The target is UPF0235 protein A3K68_02990 from Euryarchaeota.

Target sequence: MAGPIVREVEGHLVLEVVVAPGAARTEVRGEDPWRRALRIRVAAPARAGEANAELVRFLAERLRVPPSSVRIVSGARSNRKRVVLLDVPRDAVERALGTWRT

Starting binder sequence: EEEEEEESEELRRLRRRLRRLRRILRRRDRRFYRRHYRPYRRRNPPGNPDDNSPEGRRNRRKFYRRFAKFQASIARPIDQIIELKIKISALESQ

Predicted complex (target, then binder):
Amino acid sequence: MAGPIVREVEGHLVLEVVVAPGAARTEVRGEDPWRRALRIRVAAPARAGEANAELVRFLAERLRVPPSSVRIVSGARSNRKRVVLLDVPRDAVERALGTWRT
Amino acid sequence: EEEEEEESEELRRLRRRLRRLRRILRRRDRRFYRRHYRPYRRRNPPGNPDDNSPEGRRNRRKFYRRFAKFQASIARPIDQIIELKIKISALESQ
Repeated sequence: MAGPIVREVEGHLVLEVVVAPGAARTEVRGEDPWRRALRIRVAAPARAGEANAELVRFLAERLRVPPSSVRIVSGARSNRKRVVLLDVPRDAVERALGTWRT
Repeated sequence: EEEEEEESEELRRLRRRLRRLRRILRRRDRRFYRRHYRPYRRRNPPGNPDDNSPEGRRNRRKFYRRFAKFQASIARPIDQIIELKIKISALESQ
């Protein structure tokens, strides 16, 4: 996963995400190099609160962390969101959400 | 000397506050997980298609409303943890 998409900032990680609501299932759709963000479809209507909750649910589940470890800190009403990952190691993010070599 | 001891006391105080905030978050996580998250997951197992029936949509909306409320309730403790980590890191690097 590209460095700008996941940044380590003084004891926590920041993940940049572009969200597309209204999908049949919630899934990672790869990286958006132009926006420097991870593309995620969410299985929730285009209502900001519902899409945000589904995004946090998905990330917490995928990273195997409690929901309080995942917080949208910017872009609550936007498709581009900044997400704080509290007490989550970088390699766990890359393993769960990115492509890594096998 | 006294300057070094004062920084050590400040660092200890900041670390105690950090531990307290983490304990508060852990307690709120466990409560939310037990009361709302596990029942929702039982009805909506991972890997299964979403239940788009009227009842399924109602249950999903109810869970998301509760989730948003939970997220709002932990926002300040999380911000305080981040601020404390910044302060602690600065003192440790001196």

All structures and effects on binding described here were computed, and only experiments could confirm them.

## Mutant 1: Ile78→Leu

Ile78, in the binder's second helix, packed against the target's Arg71. With leucine there, predicted binding was reduced, and no reliable pose emerged. The two side chains are the same size but branch at different carbons, so shape probably mattered. The starting design remained the template.

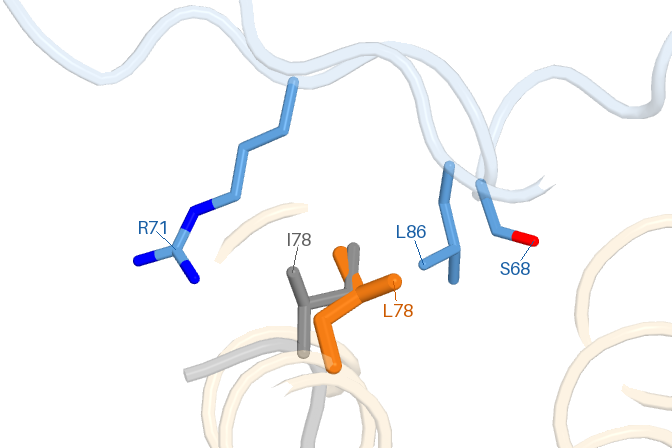
Ile78→Leu, with the old side chain in gray, the new one in orange and the target's Ser68, Arg71 and Leu86 in blue. Each close-up shows one of several predicted models, with close polar atoms joined by dashes; the text follows the consensus of the predictions, so the two can differ.

## Mutant 2: Asp29→Ala, Tyr37→Lys, Phe67→Leu, Ala75→Gln

In the binder's first helix, Asp29 lay against target Pro66 and Ser68, hydrogen-bonding to Ser68's side chain and backbone, while Tyr37 grazed target Arg57 and Glu61. In the second, Phe67 rested on target Ala53 and Val56, and Ala75 brushed target Arg71.

This mutant scored far below the template and could not be placed with confidence. Alanine cannot make aspartate's side-chain hydrogen bonds, but any of the four edits could have contributed.

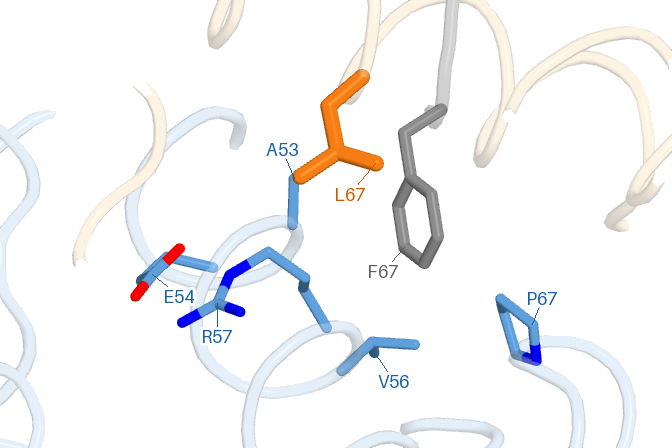
Phe67→Leu beside target Ala53, Val56, Arg57 and Pro67.

## Mutant 3: Leu25→Phe

Leu25, in the first helix, made only glancing contact with target Ser68 and Leu86. Phenylalanine was predicted to impair binding severely, and the binder's position became uncertain. The light contact may have concealed a space too tight for a rigid ring.

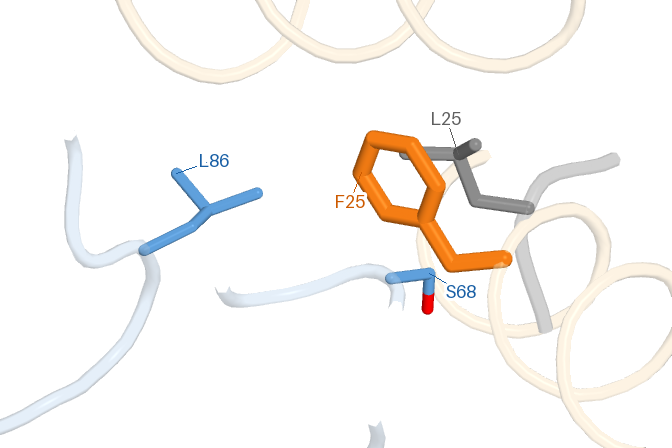
Leu25→Phe near target Ser68 and Leu86.

## Mutant 4: Leu25→Tyr

The same leucine, at the edge of target Ser68 and Leu86, became tyrosine. By the model, this mutant was much less likely to bind, and it had no dependable pose. Both aromatic replacements fared alike, which points to the ring's bulk or shape rather than the hydroxyl.

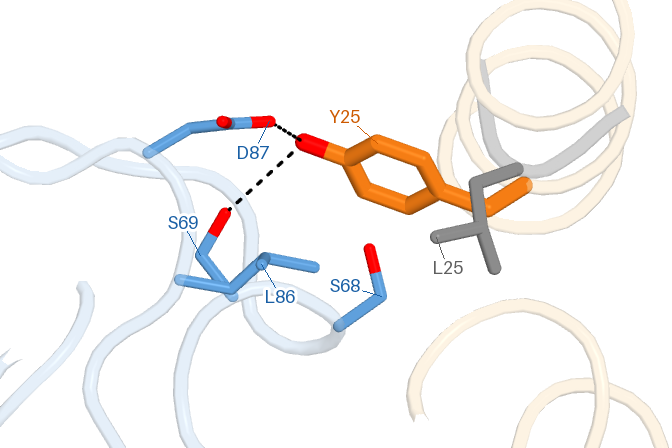
Leu25→Tyr near target Ser68, Ser69, Leu86 and Asp87.

## Mutant 5: Ile86→Val

Ile86, late in the second helix, leaned on the target's loop residue Glu10. Valine left predicted binding essentially unchanged. It still reached Glu10, suggesting that isoleucine's extra carbon added little, and binder Phe67 picked up a contact with target Arg57. The edit was not kept.

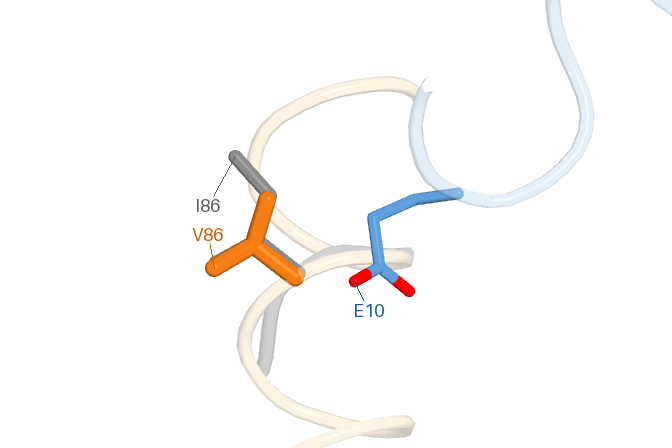
Ile86→Val next to target Glu10.

## Mutant 6: Gln71→Gly

The binder's Gln71, in the second helix, lightly touched target Val56, Pro67, Val70 and Arg71. The glycine mutant was expected to be a weaker binder and gave no trustworthy pose. Removing the side chain may have left a gap, and glycine also tends to destabilize helices.

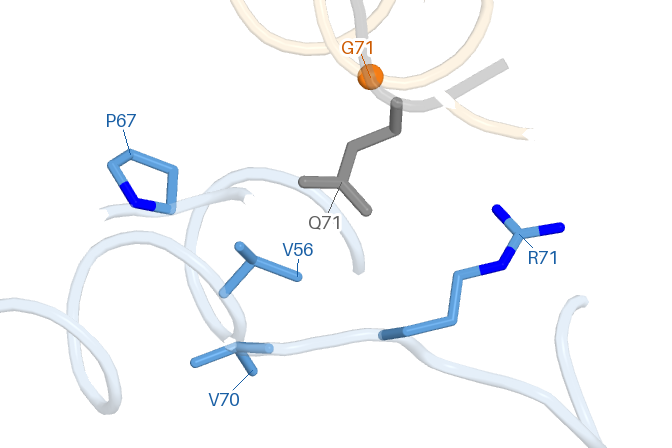
Gln71→Gly among target Val56, Pro67, Val70 and Arg71.

## Mutant 7: Ile78→Val

Ile78, which lay against target Arg71, was shortened by one carbon. Predicted binding improved, and this mutant became the template. Valine kept the Arg71 contact, while binder Phe70 now packed against target Pro67. Unlike leucine, valine preserves isoleucine's branch next to the backbone, and its smaller size may have let the helix settle closer.

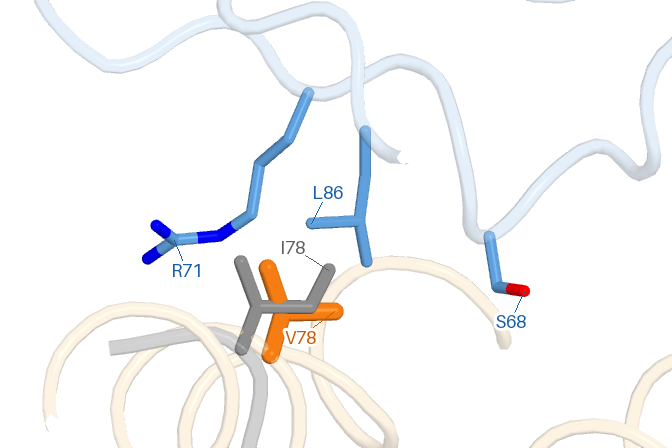
Ile78→Val with target Ser68, Arg71 and Leu86.

## Mutant 8: Val78→Tyr

Val78, resting on target Arg71, was exchanged for tyrosine. The mutant scored below the template. Tyrosine touched target Ser69, Arg71, Val84 and Leu86 and hydrogen-bonded to the backbones of Ser69, Val84 and Leu86, but binder Phe70 lost target Pro67. A large residue can add contacts of its own yet disturb the fit nearby, as probably happened here.

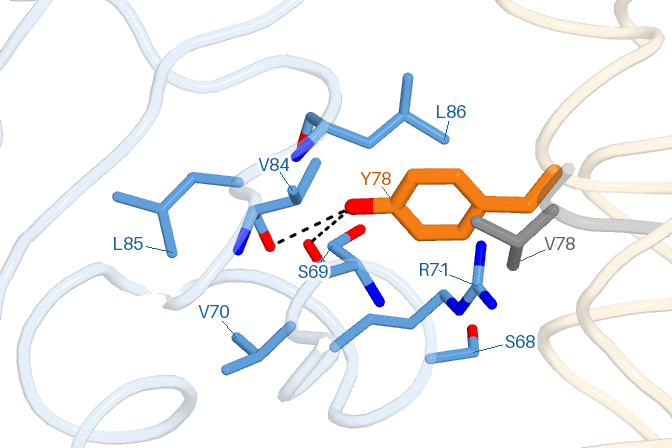
Val78→Tyr with target Ser69, Arg71, Val84 and Leu86.

## Mutant 9: Ala75→Asp

In the current template, Ala75 of the second helix packed against target Arg71. Aspartate was predicted to impair binding, even though it formed a salt bridge with that arginine. The contacts do not explain this, although the cost of stripping water from a charge and aspartate's poor helix propensity are possible causes.

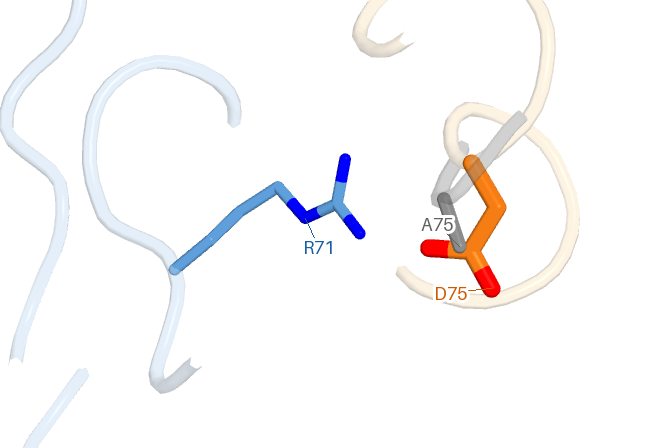
Ala75→Asp facing target Arg71.

## Mutant 10: Tyr64→Glu

Tyr64, in the second helix, covered target Ala44, Glu50, Ala53 and Glu54 and hydrogen-bonded to Glu54. Glutamate made the binder less likely to bind, by the model. It touched only target Gly49 and Glu50, placing its negative charge near Glu50's. Lost ring packing and charge repulsion probably both counted.

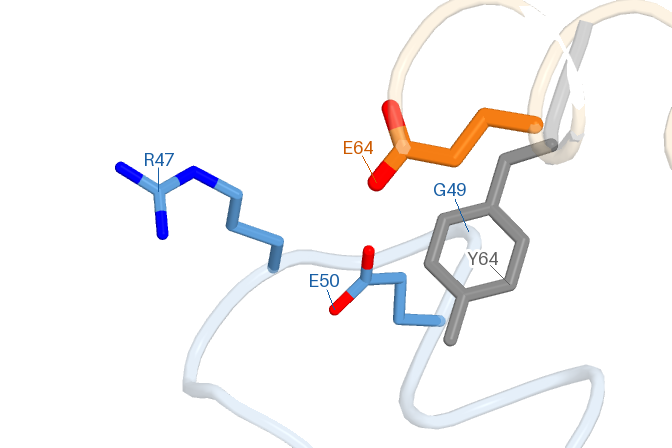
Tyr64→Glu near target Arg47, Gly49 and Glu50, with the old binder superimposed on the new pose.

## Mutant 11: Asp29→Leu

Binder Asp29 sat against target Pro66 and Ser68 and hydrogen-bonded to the serine's side chain and backbone. With leucine, predicted binding was sharply reduced, and no convincing pose was found. Leucine is close to aspartate in size but its side chain cannot accept hydrogen bonds, suggesting that these bonds anchored the first helix.

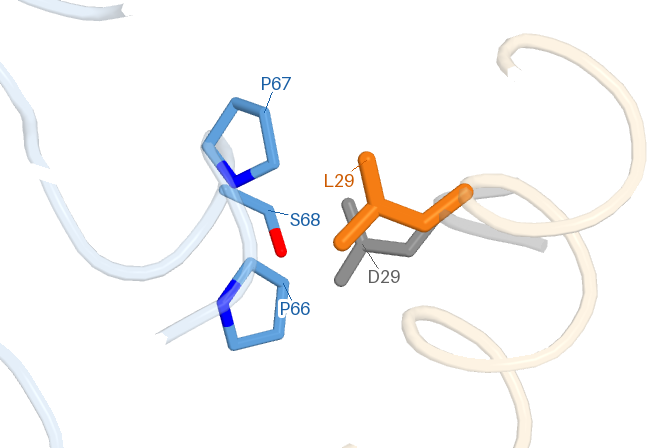
Asp29→Leu beside target Pro66, Pro67 and Ser68.

## Mutant 12: Tyr64→Trp

Tyr64, spread over target Ala44, Glu50, Ala53 and Glu54 with a hydrogen bond to Glu54, became tryptophan. This mutant scored above the template and replaced it. Tryptophan kept those interactions and also reached target Ala43 and Pro45, though binder Ile86 lost target Glu10. The broader ring probably suited the nonpolar loop while still offering a hydrogen-bond donor.

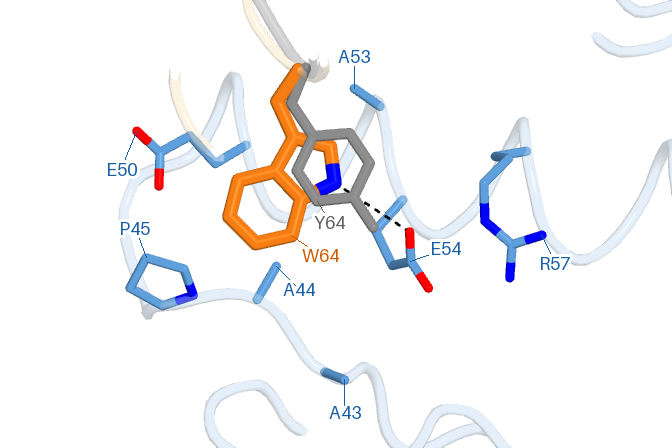
Tyr64→Trp with target Ala43, Ala44, Pro45, Glu50, Ala53 and Glu54.

## Mutant 13: Phe67→Tyr

Binder Phe67 now lay across target Ala53, Val56, Arg57 and Pro67. Adding a hydroxyl gave what was expected to be a weaker binder.

The pose shifted, leaving tyrosine on Ala53 alone. Binder Tyr37 lost a hydrogen bond to target Arg57, Phe63 lost its packing on that arginine, and Trp64 left target Ala44, although Ile86 regained target Glu10. In this template, the hydroxyl apparently could not fit without moving the binder.

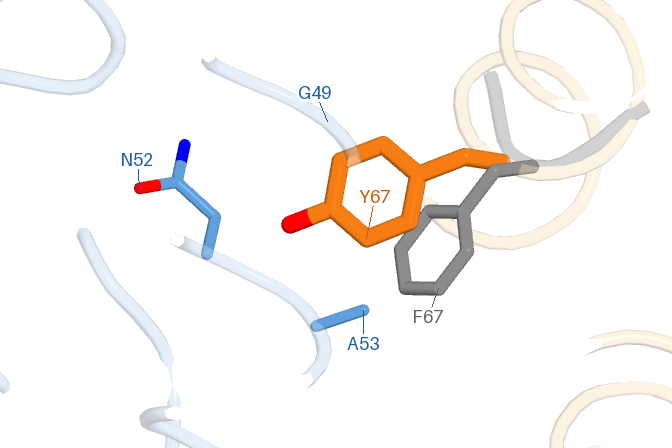
Phe67→Tyr near target Gly49, Asn52 and Ala53, with the old binder overlaid on the new pose.

## Mutant 14: Asp29→Trp, Tyr40→Lys, Trp64→Lys, Ile82→Thr

Binder Asp29 contacted target Pro66 through Ser68 and hydrogen-bonded to Ser68. Trp64 covered target Ala43 through Pro45, Glu50, Ala53 and Glu54, with a hydrogen bond to the last. Tyr40, in the first helix, skimmed target Glu54 and Arg57, and Ile82, in the second, skimmed target His12, Val84 and Leu86.

Together the edits were predicted to impair binding greatly, and no pose was credible. Removing two apparent anchors, Asp29 and Trp64, is a plausible cause, but the four effects cannot be separated.

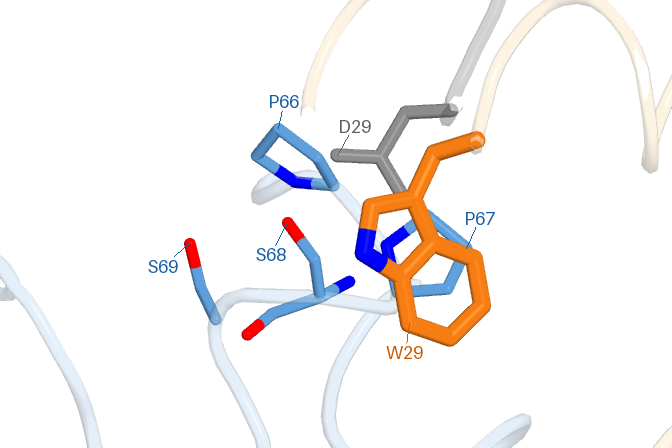
Asp29→Trp near target Pro66, Pro67, Ser68 and Ser69, with the mutant superimposed on the earlier design's pose.

## Mutant 15: Gln71→Leu

By now, binder Gln71 hydrogen-bonded to the backbone of target Pro67. The leucine mutant was more likely to bind, by the model, and became the template.

Leucine gave up that bond and packed against target Val56. Binder Arg65 gained a salt bridge with target Glu50, and Val78 and Ile82 reached target Ser68 and Val84, respectively, while Lys85 lost target Gly11. Together with the glycine result, this suggests that the site prefers a nonpolar side chain that fills it.

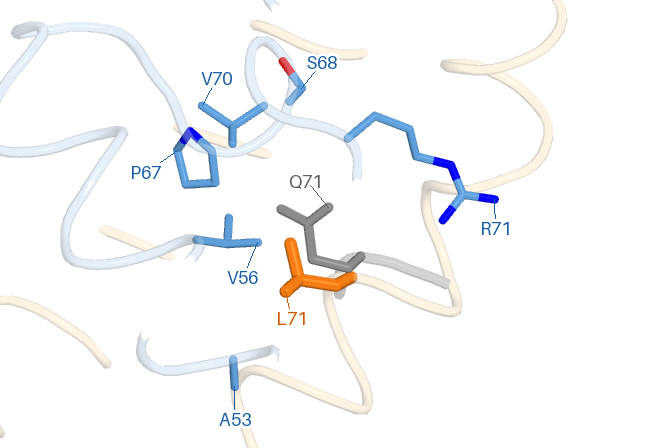
Gln71→Leu with target Ala53, Val56, Pro67 and Arg71.

## Mutant 16: Arg61→His, Phe67→Tyr, Ile86→Thr, Ala90→Arg

All four edits lay in the second helix. Arg61 scarcely reached target Glu50, and Phe67 covered target Ala53, Val56, Arg57 and Pro67. Ile86 touched target Glu10 and His12, while Ala90 had no persistent contact.

Predicted binding was improved, and all four were carried forward. His61 packed against target Pro45 and hydrogen-bonded to Glu50, Thr86 kept only Glu10, and Arg90 formed a salt bridge with Glu10. Binder Arg65 also gained packing on target Glu50, as did Ile82 on target Arg71.

Tyr67 retained all of phenylalanine's contacts, unlike in mutant 13. Leu71 or the accompanying edits may have accommodated it, or other gains may have outweighed its cost. No single edit can be credited.

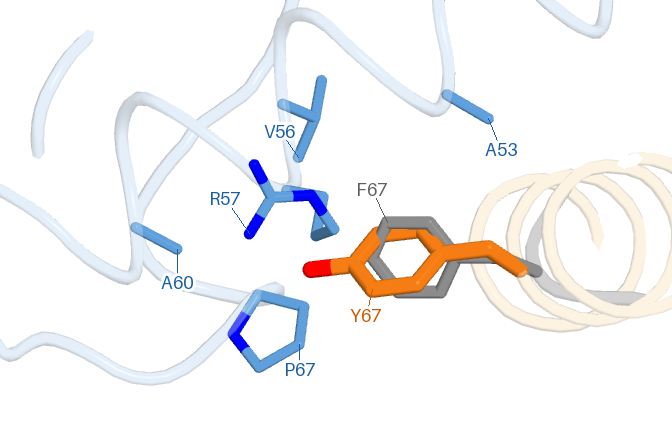
Phe67→Tyr over target Ala53, Val56, Arg57 and Pro67.

## Mutant 17: Tyr67→Asp

Binder Tyr67, lying across target Ala53, Val56, Arg57 and Pro67, became aspartate. A much weaker binder was predicted. Aspartate touched only Ala53, binder Trp64 lost its packing on target Glu54, and Arg65 lost its salt bridge with target Glu50. A short, charged group probably could not replace a ring on this largely nonpolar patch, even with Arg57 nearby.

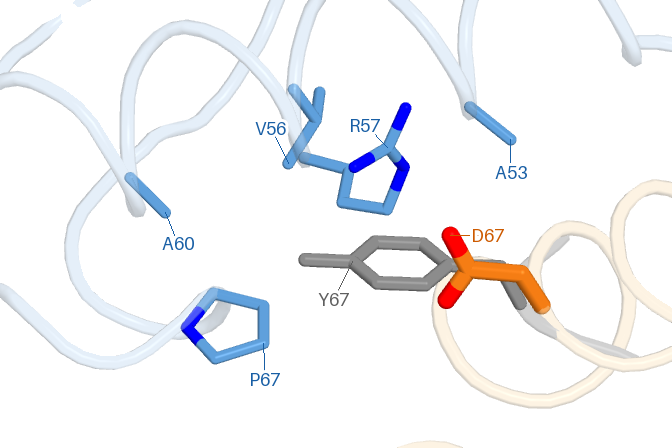
Tyr67→Asp with target Ala53, Val56, Arg57 and Pro67.

## Mutant 18: Arg41→Gln

Arg41, in the first helix, formed a salt bridge with target Glu61 but also sat near the like-charged target Arg57. The glutamine mutant scored about level with the template and was not adopted. Glutamine only grazed Glu61, while binder Tyr37 gained packing there. The lost attraction and the relieved repulsion may have cancelled.

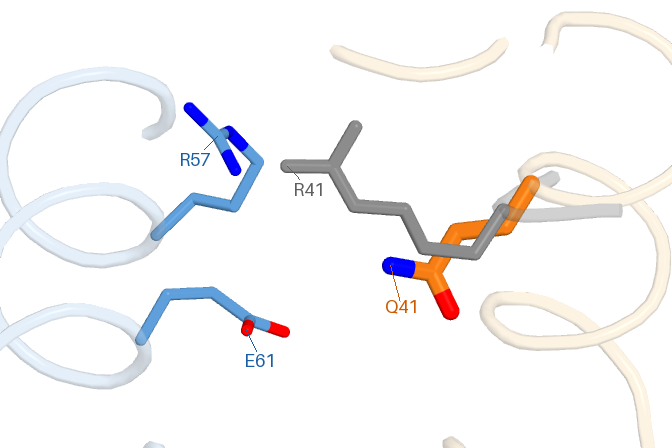
Arg41→Gln near target Arg57 and Glu61.

## Mutant 19: Val78→Tyr

Val78, now nestled against both target Ser68 and Arg71, was changed to tyrosine in the updated template. Predicted binding fell steeply, and the model found no reliable pose. The penalty exceeded that in mutant 8, perhaps because the revised interface left even less room for a ring.

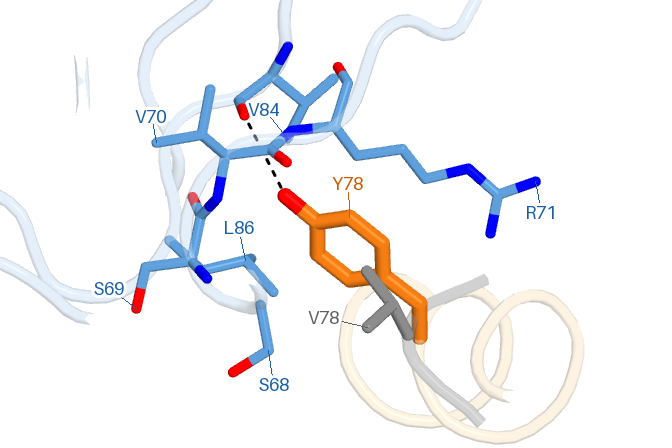
Val78→Tyr with target Ser68, Ser69, Arg71, Val84 and Leu86.

## The best design

Mutant 16 was the best overall and was predicted to bind far better than the starting design, with a confidently modelled interface. It carried Ile78→Val, Tyr64→Trp, Gln71→Leu, Arg61→His, Phe67→Tyr, Ile86→Thr and Ala90→Arg.

Final binder sequence: EEEEEEESEELRRLRRRLRRLRRILRRRDRRFYRRHYRPYRRRNPPGNPDDNSPEGRRNRHKFWRRYAKFLASIARPVDQIIELKTKISRLESQ

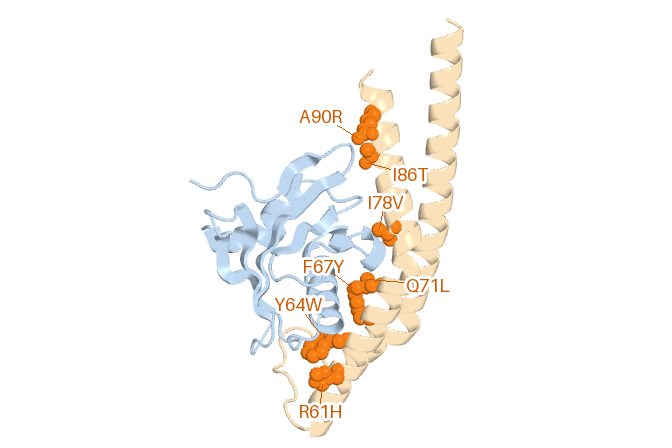
The final complex, with the target in pale blue, the binder in pale orange and side chains that differ from the start as orange spheres.

## What this target wants

The predictions favored a second helix with well-fitted nonpolar side chains. That meant tryptophan at binder position 64, spanning target Ala43 through Pro45 and hydrogen-bonding to Glu54, and an aromatic ring at 67 over target Ala53, Val56, Arg57 and Pro67, with tyrosine's suitability depending on the other edits. They also favored leucine at 71 against target Val56 and a compact valine at 78 against target Ser68 and Arg71.

In the first helix, the predictions favored keeping Asp29 hydrogen-bonded to target Ser68. Polar pairs surrounded this core, linking binder His61 and Arg65 to target Glu50, Asp79 to target Arg71, Arg22 and Lys85 to target Asp87, and Arg90 to target Glu10, although none was tested alone. Positions 41 and 86 tolerated modest changes.

The model disfavored rings at 25, leucine or tyrosine at 78, leucine at 29, glycine at 71, and acidic residues at 64, 67 or 75. It rewarded an added hydrogen bond or salt bridge less reliably than a side chain whose size and shape matched the surface beneath it.